The binder covers a largely nonpolar stretch of a lysyl-tRNA synthetase sequence from Vibrionaceae, a surface formed by several strands, the side of a helix and neighboring loops, with acidic residues around its rim. The binder is a 64-residue minibinder with two helices. All structures and outcomes here are model predictions, and none has been checked by experiment.

Target sequence: MKLKQLKSWIQAHPDNVPHCYVIAHAGGAQYVVEVDVKQKLEPLKEDHTDEVMHFDSLDQVSEKLRKIGVKQATLRLMDPYDEFGPAEASCKEDMDITL

Starting design: SDEEVLYLFLFQVGVNLELIDFLTRKGPTRQNIRQIRKARRLIARLTRRYARYVRRQARARAAQ

Folding the sequences together gives this model.
């Protein structure tokens, strides 16, 4: 989903803002945003390319999302591997935050 | 590898520290205080998990 598509949706349906997940991936040391569209997560993409948007900080995520009307999101820590051990490596934490 | 596990540990701790800083700058709302406390608990849990990994690796090397 491109940024302007999400913005247009929110402008047309201000009472039905799609839920956004801020995903922290260890491989890039960066954040990406995924948007819940009909119970399926779609990456938020740049308007002029088909590339997934990457953010260097929560401040950058907050600034971008607030500008289009997204005021809250879930921060999700993704565990890419079980390097800590089988039971402990499956730790996935969701934290609801106000942007 | 041990280097990858260390990097992943430091990365996850780093995200929680950034979250604490971000929420602190947003202000001391009840929700923000709750999430700061959760982030601190996650750091403690990650630290314990990493310590266990290091001990397992040390034992494995001693058995070789």
């Amino acid at each position: 989903m491109k940024l302007k598509q999400l913005k247009s949706w929110i402008q047309a349906h201000p009472d039905n803002v799609p839920h956004c997940y801020v995903i922290a991936h260890a491989g890039g040391a960066q954040y990406v945003v995924e948007v819940d569209v009909k119970q399926k997560l779609e990456p938020l993409k740049e308007d002029h390319t088909d590339e997934v948007m990457h953010f260097d900080s929560l401040d950058q995520v907050s600034e971008k999302l607030r500008k289009i009307g997204v005021k809250q999101a879930t921060l999700r820590l993704m565990d890419p591997y079980d390097e800590f051990g089988p039971a402990e490596a499956s730790c996935k934490e969701d934290m609801d935050i106000t942007l | 590898s041990d280097e990858e596990v260390l990097y992943l540990f430091l990365f996850q701790v780093g995200v929680n520290l950034e979250l604490i800083d971000f929420l602190t700058r947003k202000g001391p709302t009840r929700q923000n205080i709750r999430q700061i406390r959760k982030a601190r608990r996650l750091i403690a849990r990650l630290t314990r998990r990493y310590a266990r990994y290091v001990r397992r690796q040390a034992r494995a090397r001693a058995a070789q």

The binder's first helix runs from the target's Phe84 loop, past Ala24 and Leu77, to Leu58 and Asp59. Its second helix returns along the target strand carrying Glu93 to Asp96. Each round is built on, and compared with, the best design so far. Substituted residues always belong to the binder, and the partners they touch belong to the target.

The first round pairs R25E with R56M. Arg25, on the first helix, forms a salt bridge with Asp59, while Arg56, on the second, hydrogen-bonds to the Phe84 backbone. With these changes, predicted affinity falls. Glu25 puts a negative charge beside Asp59, and Met56 finds no steady partner. Repulsion and the lost polar bonds could both contribute.

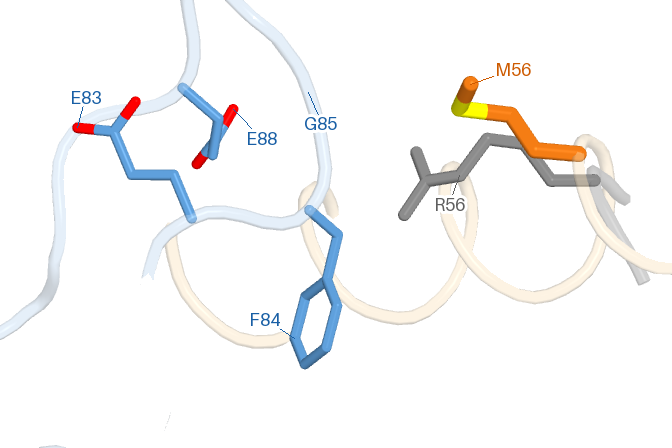
R56M near the target's Glu83, Phe84 and Glu88, with the old side chain gray, the new one orange and target residues blue. Only one of the repeated predictions is pictured each time, with dashes for its possible hydrogen bonds; the text goes by what most predictions agree on, which may be fewer bonds.

Next come L19F and K26I, both on the first helix. Leu19 rests against Leu58, Leu75 and Met95. Lys26 hydrogen-bonds to the Leu99 backbone, close to the like-charged Arg66. The variant is predicted to be a severely compromised binder, with no reliable docking arrangement. An aromatic ring may fit poorly in leucine's place, and isoleucine cannot make lysine's side-chain hydrogen bond.

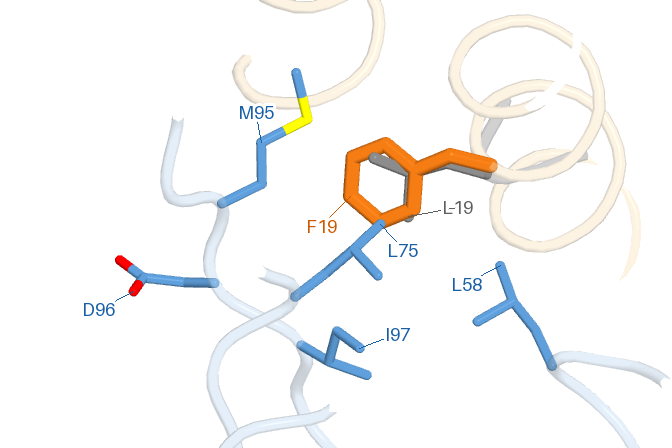
L19F with the target's Leu58, Leu75, Met95 and Ile97.

F22I and Y50T change one residue on each helix. Phe22 lies against Leu58, Asp59 and Ser62, whereas Tyr50 only grazes Phe84. The model estimates that binding is greatly diminished, and it cannot place the binder with confidence. Losing Phe22's broad ring is a plausible cause, although both new residues also branch near the backbone, which helices tend to disfavor.

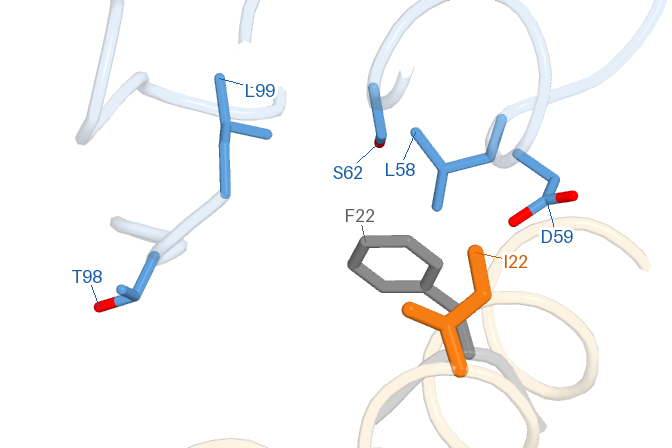
F22I with the target's Leu58, Asp59 and Ser62.

V5A and V15A trim two first-helix valines. Val5 touches Glu83 and Phe84, and Val15 sits on Ala24 and Leu77. With the alanines introduced, computed affinity drops. Ala5 just brushes Phe84 and Ala15 hardly reaches Leu77, while the binder's Phe9 also leaves Phe84. The shorter side chains probably leave nonpolar surface uncovered.

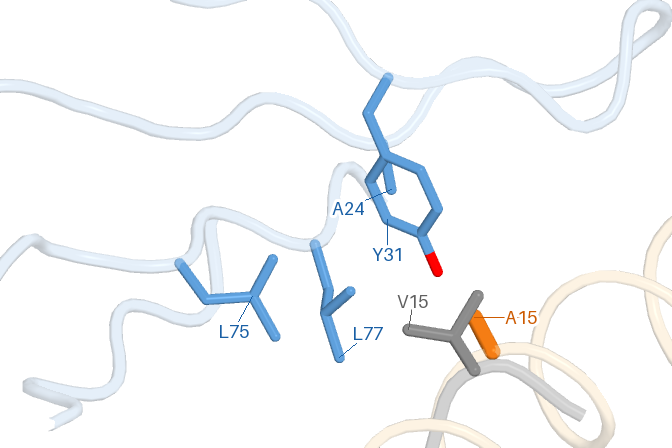
V15A with the target's Ala24, Tyr31, Leu75 and Leu77.

L19I and K26E revisit the leucine on Leu58, Leu75 and Met95 and the lysine bonded to Leu99. This pair is predicted to disfavor binding strongly, and no convincing complex emerges. Isoleucine is as nonpolar as leucine, so shape may matter at position 19. Glutamate might be expected to suit the nearby Arg66, but it cannot donate lysine's hydrogen bond.

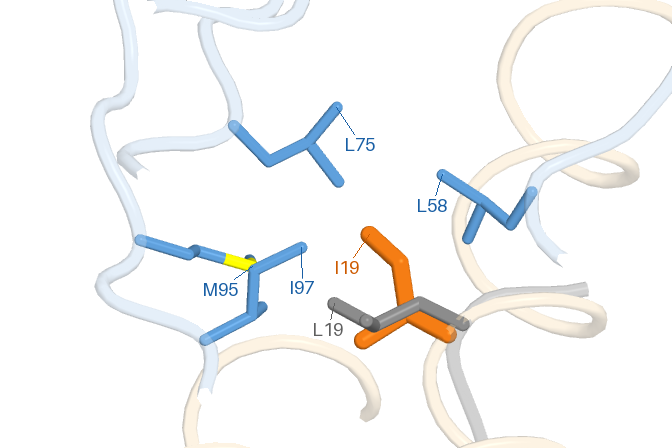
L19I with the target's Leu58, Leu75, Met95 and Ile97.

The next round combines Q12L and A44R. Gln12, on the first helix, lightly touches Met78, Asp79 and Phe84, and Ala44, on the second, has no steady partner. The takeaway is that predicted binding improves. Leu12 settles against Pro80, while Arg44 still makes no lasting contact. A nonpolar side chain on the proline ring is the likelier explanation, though an indirect effect of Arg44 is possible. Both substitutions are carried forward.

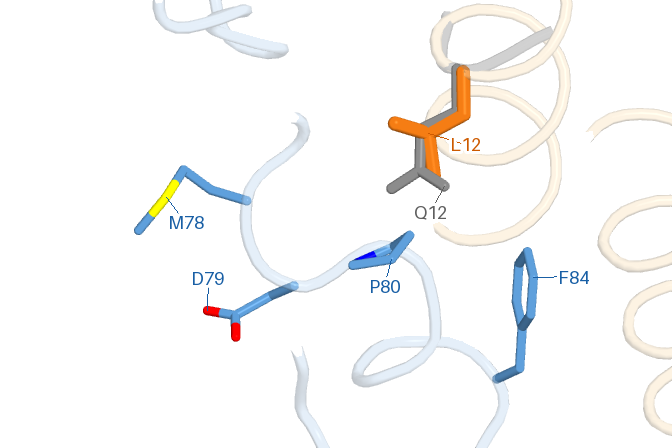
Q12L with the target's Met78, Asp79, Pro80 and Phe84.

V15W and K26W replace the valine on Ala24 and Leu77 and the lysine bonded to Leu99. Modified this way, the binder loses much of its predicted affinity. Trp15 hydrogen-bonds to Tyr31 and touches Leu75, Leu77 and Met95, and Trp26 spreads over Ser62, Glu63, Arg66 and Leu99. However, the binder's Phe11 leaves Ala24 and His25, and its Tyr7 loses a hydrogen bond to the Ala26 backbone. The large rings seem to gain local contacts by unseating the rest of the helix.

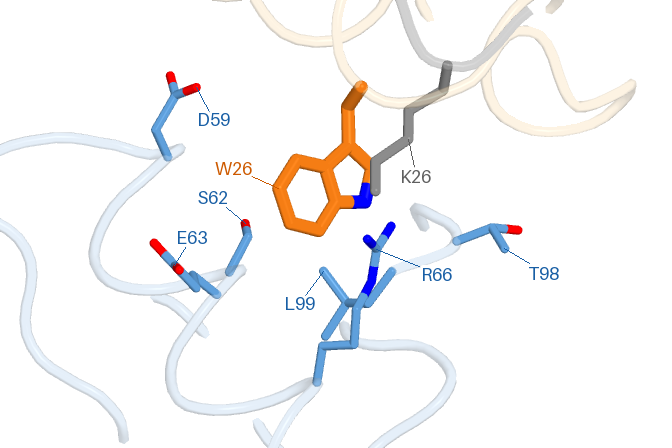
K26W with the target's Ser62, Glu63, Arg66 and Leu99.

L19E and Q35Y alter neighbors of the target's Met95. Leu19 also touches Leu58 and Leu75, and Gln35, on the second helix, hydrogen-bonds to the Asp96 backbone. The variant behaves as a far weaker binder in the model, without a trustworthy bound position. Burying a charge among nonpolar residues is probably costly, though tyrosine's bulk may share the blame.

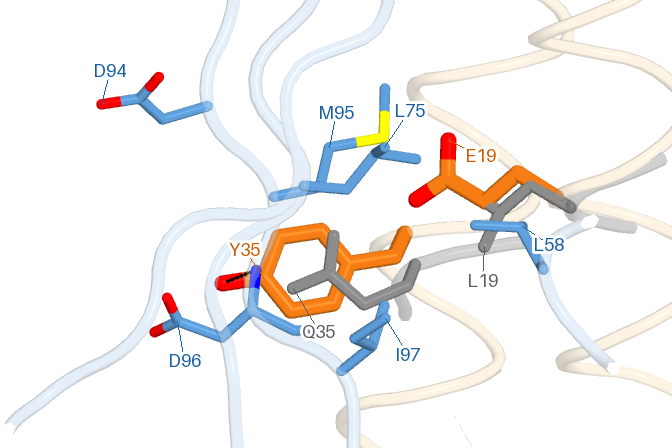
L19E and Q35Y with the target's Leu58, Leu75, Met95 and Asp96.

Y7M and N16F both lie on the first helix. Tyr7 rests on Ala26 and hydrogen-bonds to its backbone, while Asn16 skims Leu77 and Met95. The model estimates diminished binding. Phe16 now presses on Leu77 and Met95, but Met7 has no steady contact. The binder's Leu8 also leaves Glu83, and its Arg49 and Arg52 lose their hold on Glu88. The added packing apparently fails to repay these losses.

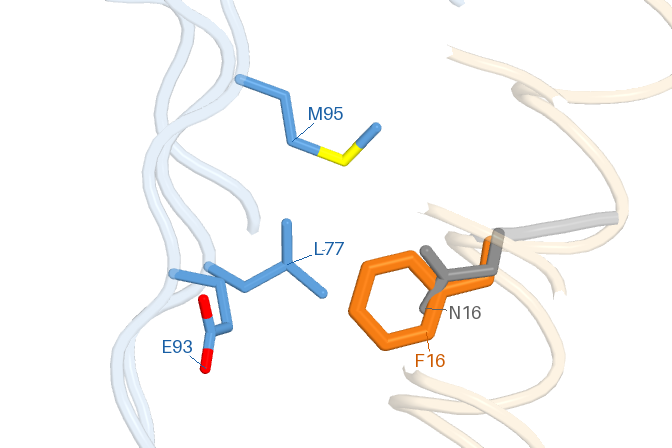
N16F with the target's Leu77, Glu93 and Met95.

L8E and V15N change the leucine lying on Glu83 and the valine on Ala24 and Leu77. With both in place, predicted affinity declines. Glu8 sits near the like-charged Asp79, and Asn15 keeps only Leu77. Repulsion and a polar amide in a nonpolar site may outweigh the new salt bridges from the binder's Lys38 to Glu93 and its Arg49 to Asp79.

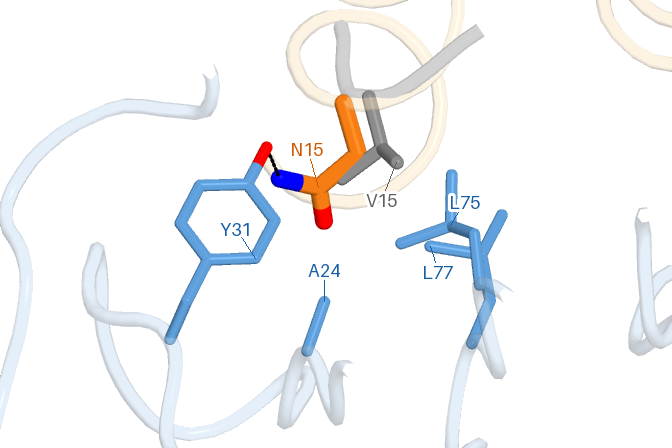
V15N with the target's Ala24, Tyr31, Leu75 and Leu77.

R25N and Y53E act on the arginine paired with Asp59 and the second-helix tyrosine stacked against Phe84. Together they are predicted to disfavor binding. Neither new residue holds a contact, and salt bridges from the binder's Arg45 to Glu93 and its Arg52 to Glu88 disappear. As in the first round, a more negative binder seems poorly matched to the acidic rim.

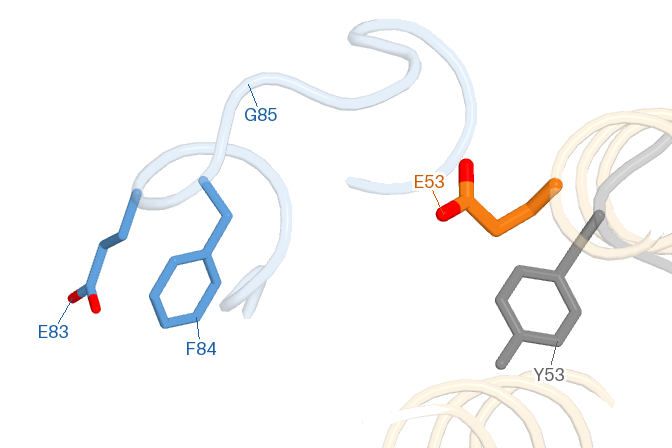
Y53E with the target's Glu83, Phe84 and Gly85.

F11L comes with R52L. Phe11, on the first helix, covers Ala24, His25, Ala26 and Ala29, and Arg52, on the second, pairs with Glu88. Here, predicted binding deteriorates sharply. Leu11 touches only Gly27, Leu52 has no steady partner, and the binder's Tyr7 loses its hydrogen bond to Ala26. A flat ring probably covers this alanine-rich patch better than leucine can, though the lost salt bridge may also count.

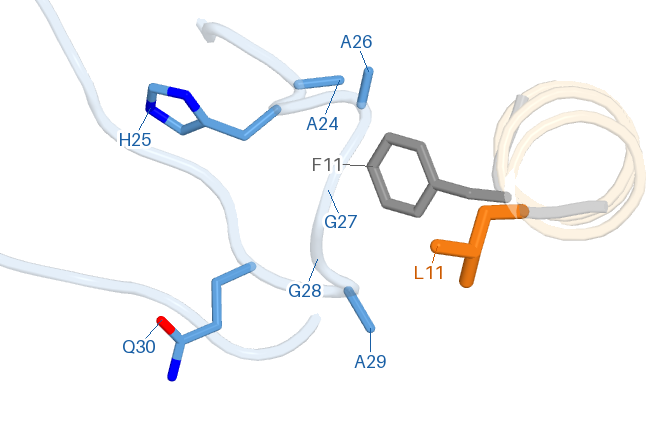
F11L with the target's Ala24, His25, Ala26, Gly27 and Ala29.

V15R and Y53F replace the valine on Ala24 and Leu77 and the tyrosine on Phe84. With this modification, computed affinity falls steeply and the binder's placement becomes uncertain. Phenylalanine keeps the aromatic ring, so suspicion falls mainly on fitting a long, charged arginine into valine's small nonpolar site.

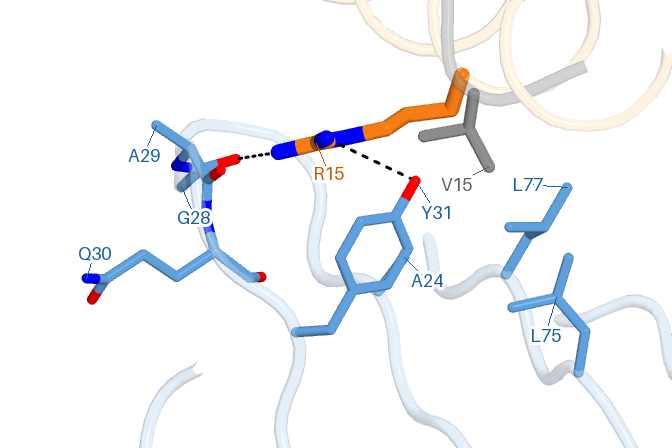
V15R with the target's Ala24, Tyr31, Leu75 and Leu77.

L42I and Y50H both sit on the second helix. Leu42 lies on Glu93 and Met95, and Tyr50 scarcely touches Phe84. The variant is predicted to be an improved binder. Ile42 keeps the same partners, and His50 has no steady one. Elsewhere, the binder's Leu8 moves from Glu83 to Pro80 and Tyr81, its Leu12 gains Asp79, and its Phe9 leaves Phe84. This rearrangement may help, but contacts at the substituted positions do not explain the gain. Both substitutions are kept.

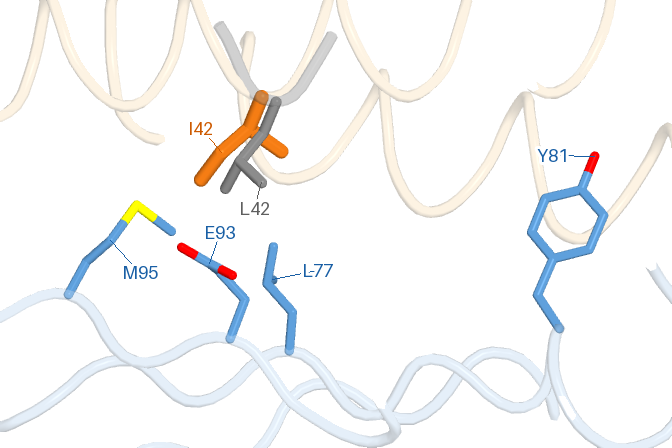
L42I with the target's Leu77, Tyr81, Glu93 and Met95.

The following round joins L8A and Q35M. Leu8 now rests on Pro80 and Tyr81, while Gln35 lies against Asp96 and hydrogen-bonds to its backbone. The model estimates a boost in binding. Ala8 nestles against Ala26 and Tyr81, the binder's Leu12 also reaches Ala26, and Met35 covers Met95 and Asp96. Closer nonpolar packing may compensate for lost polar bonds, including those from the binder's Gln31 to Thr98 and its Arg52 to Glu88. Both substitutions join the best design so far.

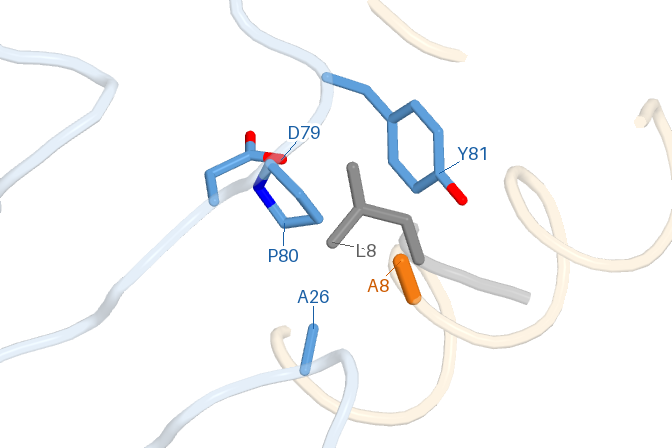
L8A with the target's Ala26, Asp79, Pro80 and Tyr81.

F22L and M35Q change the ring on Leu58 and Ser62 and the methionine on Met95 and Asp96. With these introduced, predicted affinity falls. Leu22 retains only Leu58, and Gln35 keeps both partners. The binder's Glu18 stops packing on Tyr31, and its Gln31 loses a hydrogen bond to Asp96. As with isoleucine, an aliphatic residue at position 22 may cover too little of the target helix, but the return to glutamine could also matter.

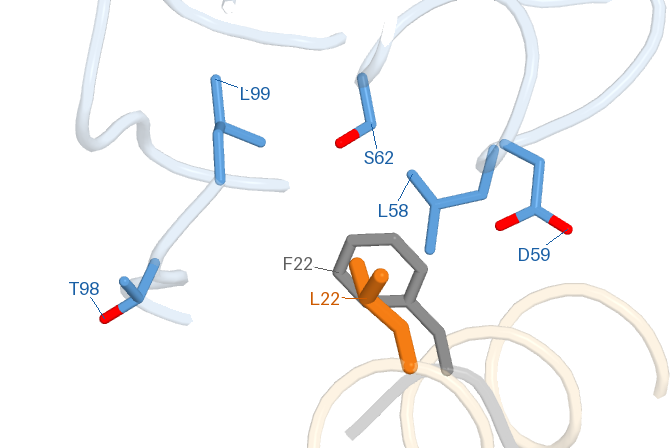
F22L with the target's Leu58, Asp59 and Ser62.

L19A is also tried with M35Q. Leu19 by now touches Leu58, Leu75, Met95 and Ile97, and Met35 lies on Met95 and Asp96. The combination disfavors binding in the model. Ala19 reaches only Met95, probably leaving a cavity, while Gln35 regains its hydrogen bond to the Asp96 backbone. Both rounds that restore glutamine fare worse, which is consistent with a benefit from methionine without isolating it.

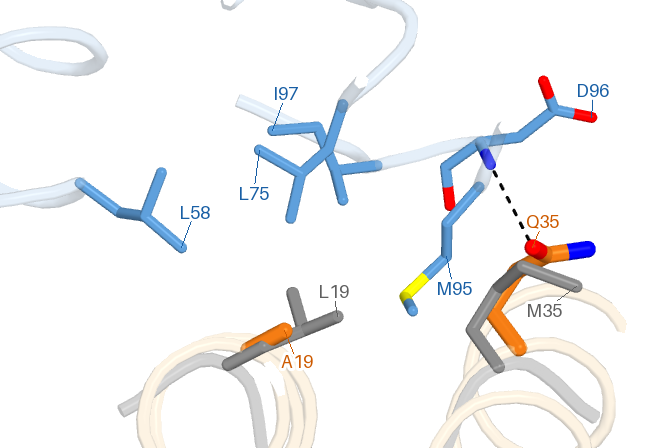
L19A and M35Q with the target's Leu58, Leu75, Met95, Asp96 and Ile97.

K26H and K38M replace two lysines that hydrogen-bond to the target backbone. Lys26 bonds to and lies against Leu99, while Lys38, on the second helix, bonds to Asp94 and rests on Met95. The upshot is that predicted binding deteriorates. His26 makes only glancing contact with Leu99, and Met38 keeps the packing on Met95 alone. Losing both hydrogen bonds is the likely cost.

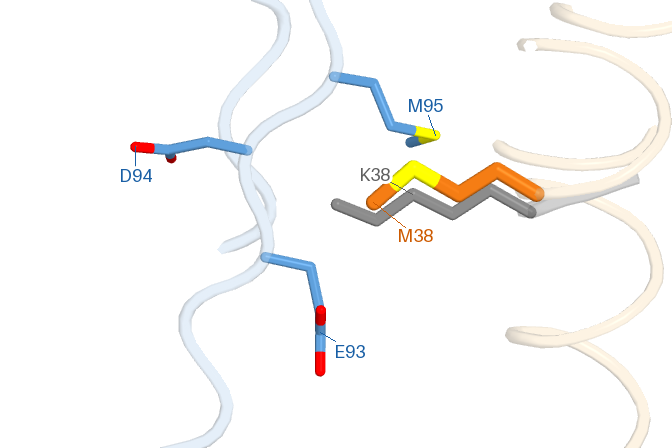
K38M with the target's Glu93, Asp94 and Met95.

K38N and L46A shorten two second-helix residues, the lysine engaging Asp94 and Met95 and a leucine that grazes Asp79. After this change, the binder's predicted affinity is much lower. Asn38 hardly reaches Met95, and Ala46 just brushes Tyr81. The binder's Leu12 leaves Ala26 and Asp79, and its Ile42 leaves Leu77, despite some new packing elsewhere. Asparagine appears too short for either of lysine's roles, and Leu46 may have helped position the helices.

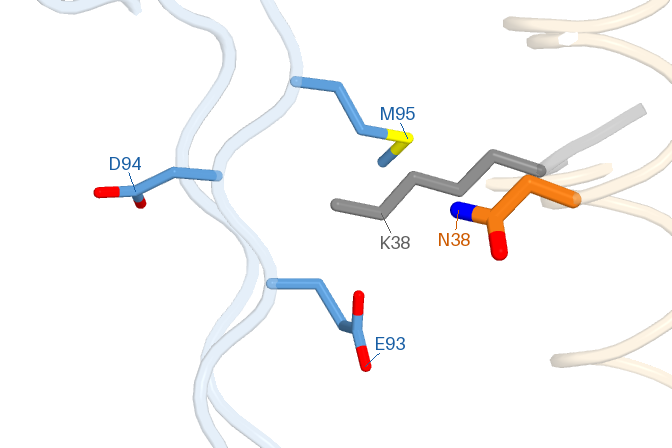
K38N with the target's Glu93, Asp94 and Met95.

The best design overall carries L8A, Q12L, Q35M, L42I, A44R and Y50H. It is predicted to bind far better than the starting design, with a confidently modelled interface.

Final design: SDEEVLYAFLFLVGVNLELIDFLTRKGPTRQNIRMIRKARRIIRRLTRRHARYVRRQARARAAQ

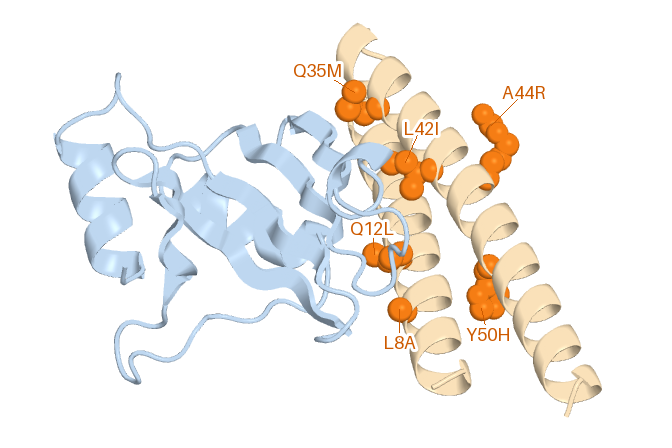
The final complex, with the target pale blue, the binder pale orange and side chains that differ from the start shown as orange spheres.

Because every substitution came paired with another, preferences at single positions remain inferences. The predictions favor a closely fitted nonpolar stripe on the binder's first helix: an aromatic Phe11 over the target's Ala24 to Ala29, a compact Val15 on Ala24 and Leu77, Leu19 among Leu58, Leu75, Met95 and Ile97, and an aromatic Phe22 on Leu58 and Ser62. They also favor a small residue at binder position 8 and leucine at 12, near the target's Ala26 and Asp79 to Tyr81, with Met35 and Ile42 flanking the target's Met95.

Around this core, the favored design uses long polar side chains. The binder's Arg25, Arg45 and Arg49 pair with the target's Asp59, Glu93 and Asp79, respectively, and its Lys26 and Lys38 reach the backbone of Leu99 and Asp94. Its Glu18, never varied, hydrogen-bonds to the target's Tyr31 and Leu58 backbone. The predictions argue against acidic residues beside the target's Asp59 or Asp79, against giving up the lysine hydrogen bonds, and against adding charge, adding bulk or leaving gaps at binder positions 15 and 19.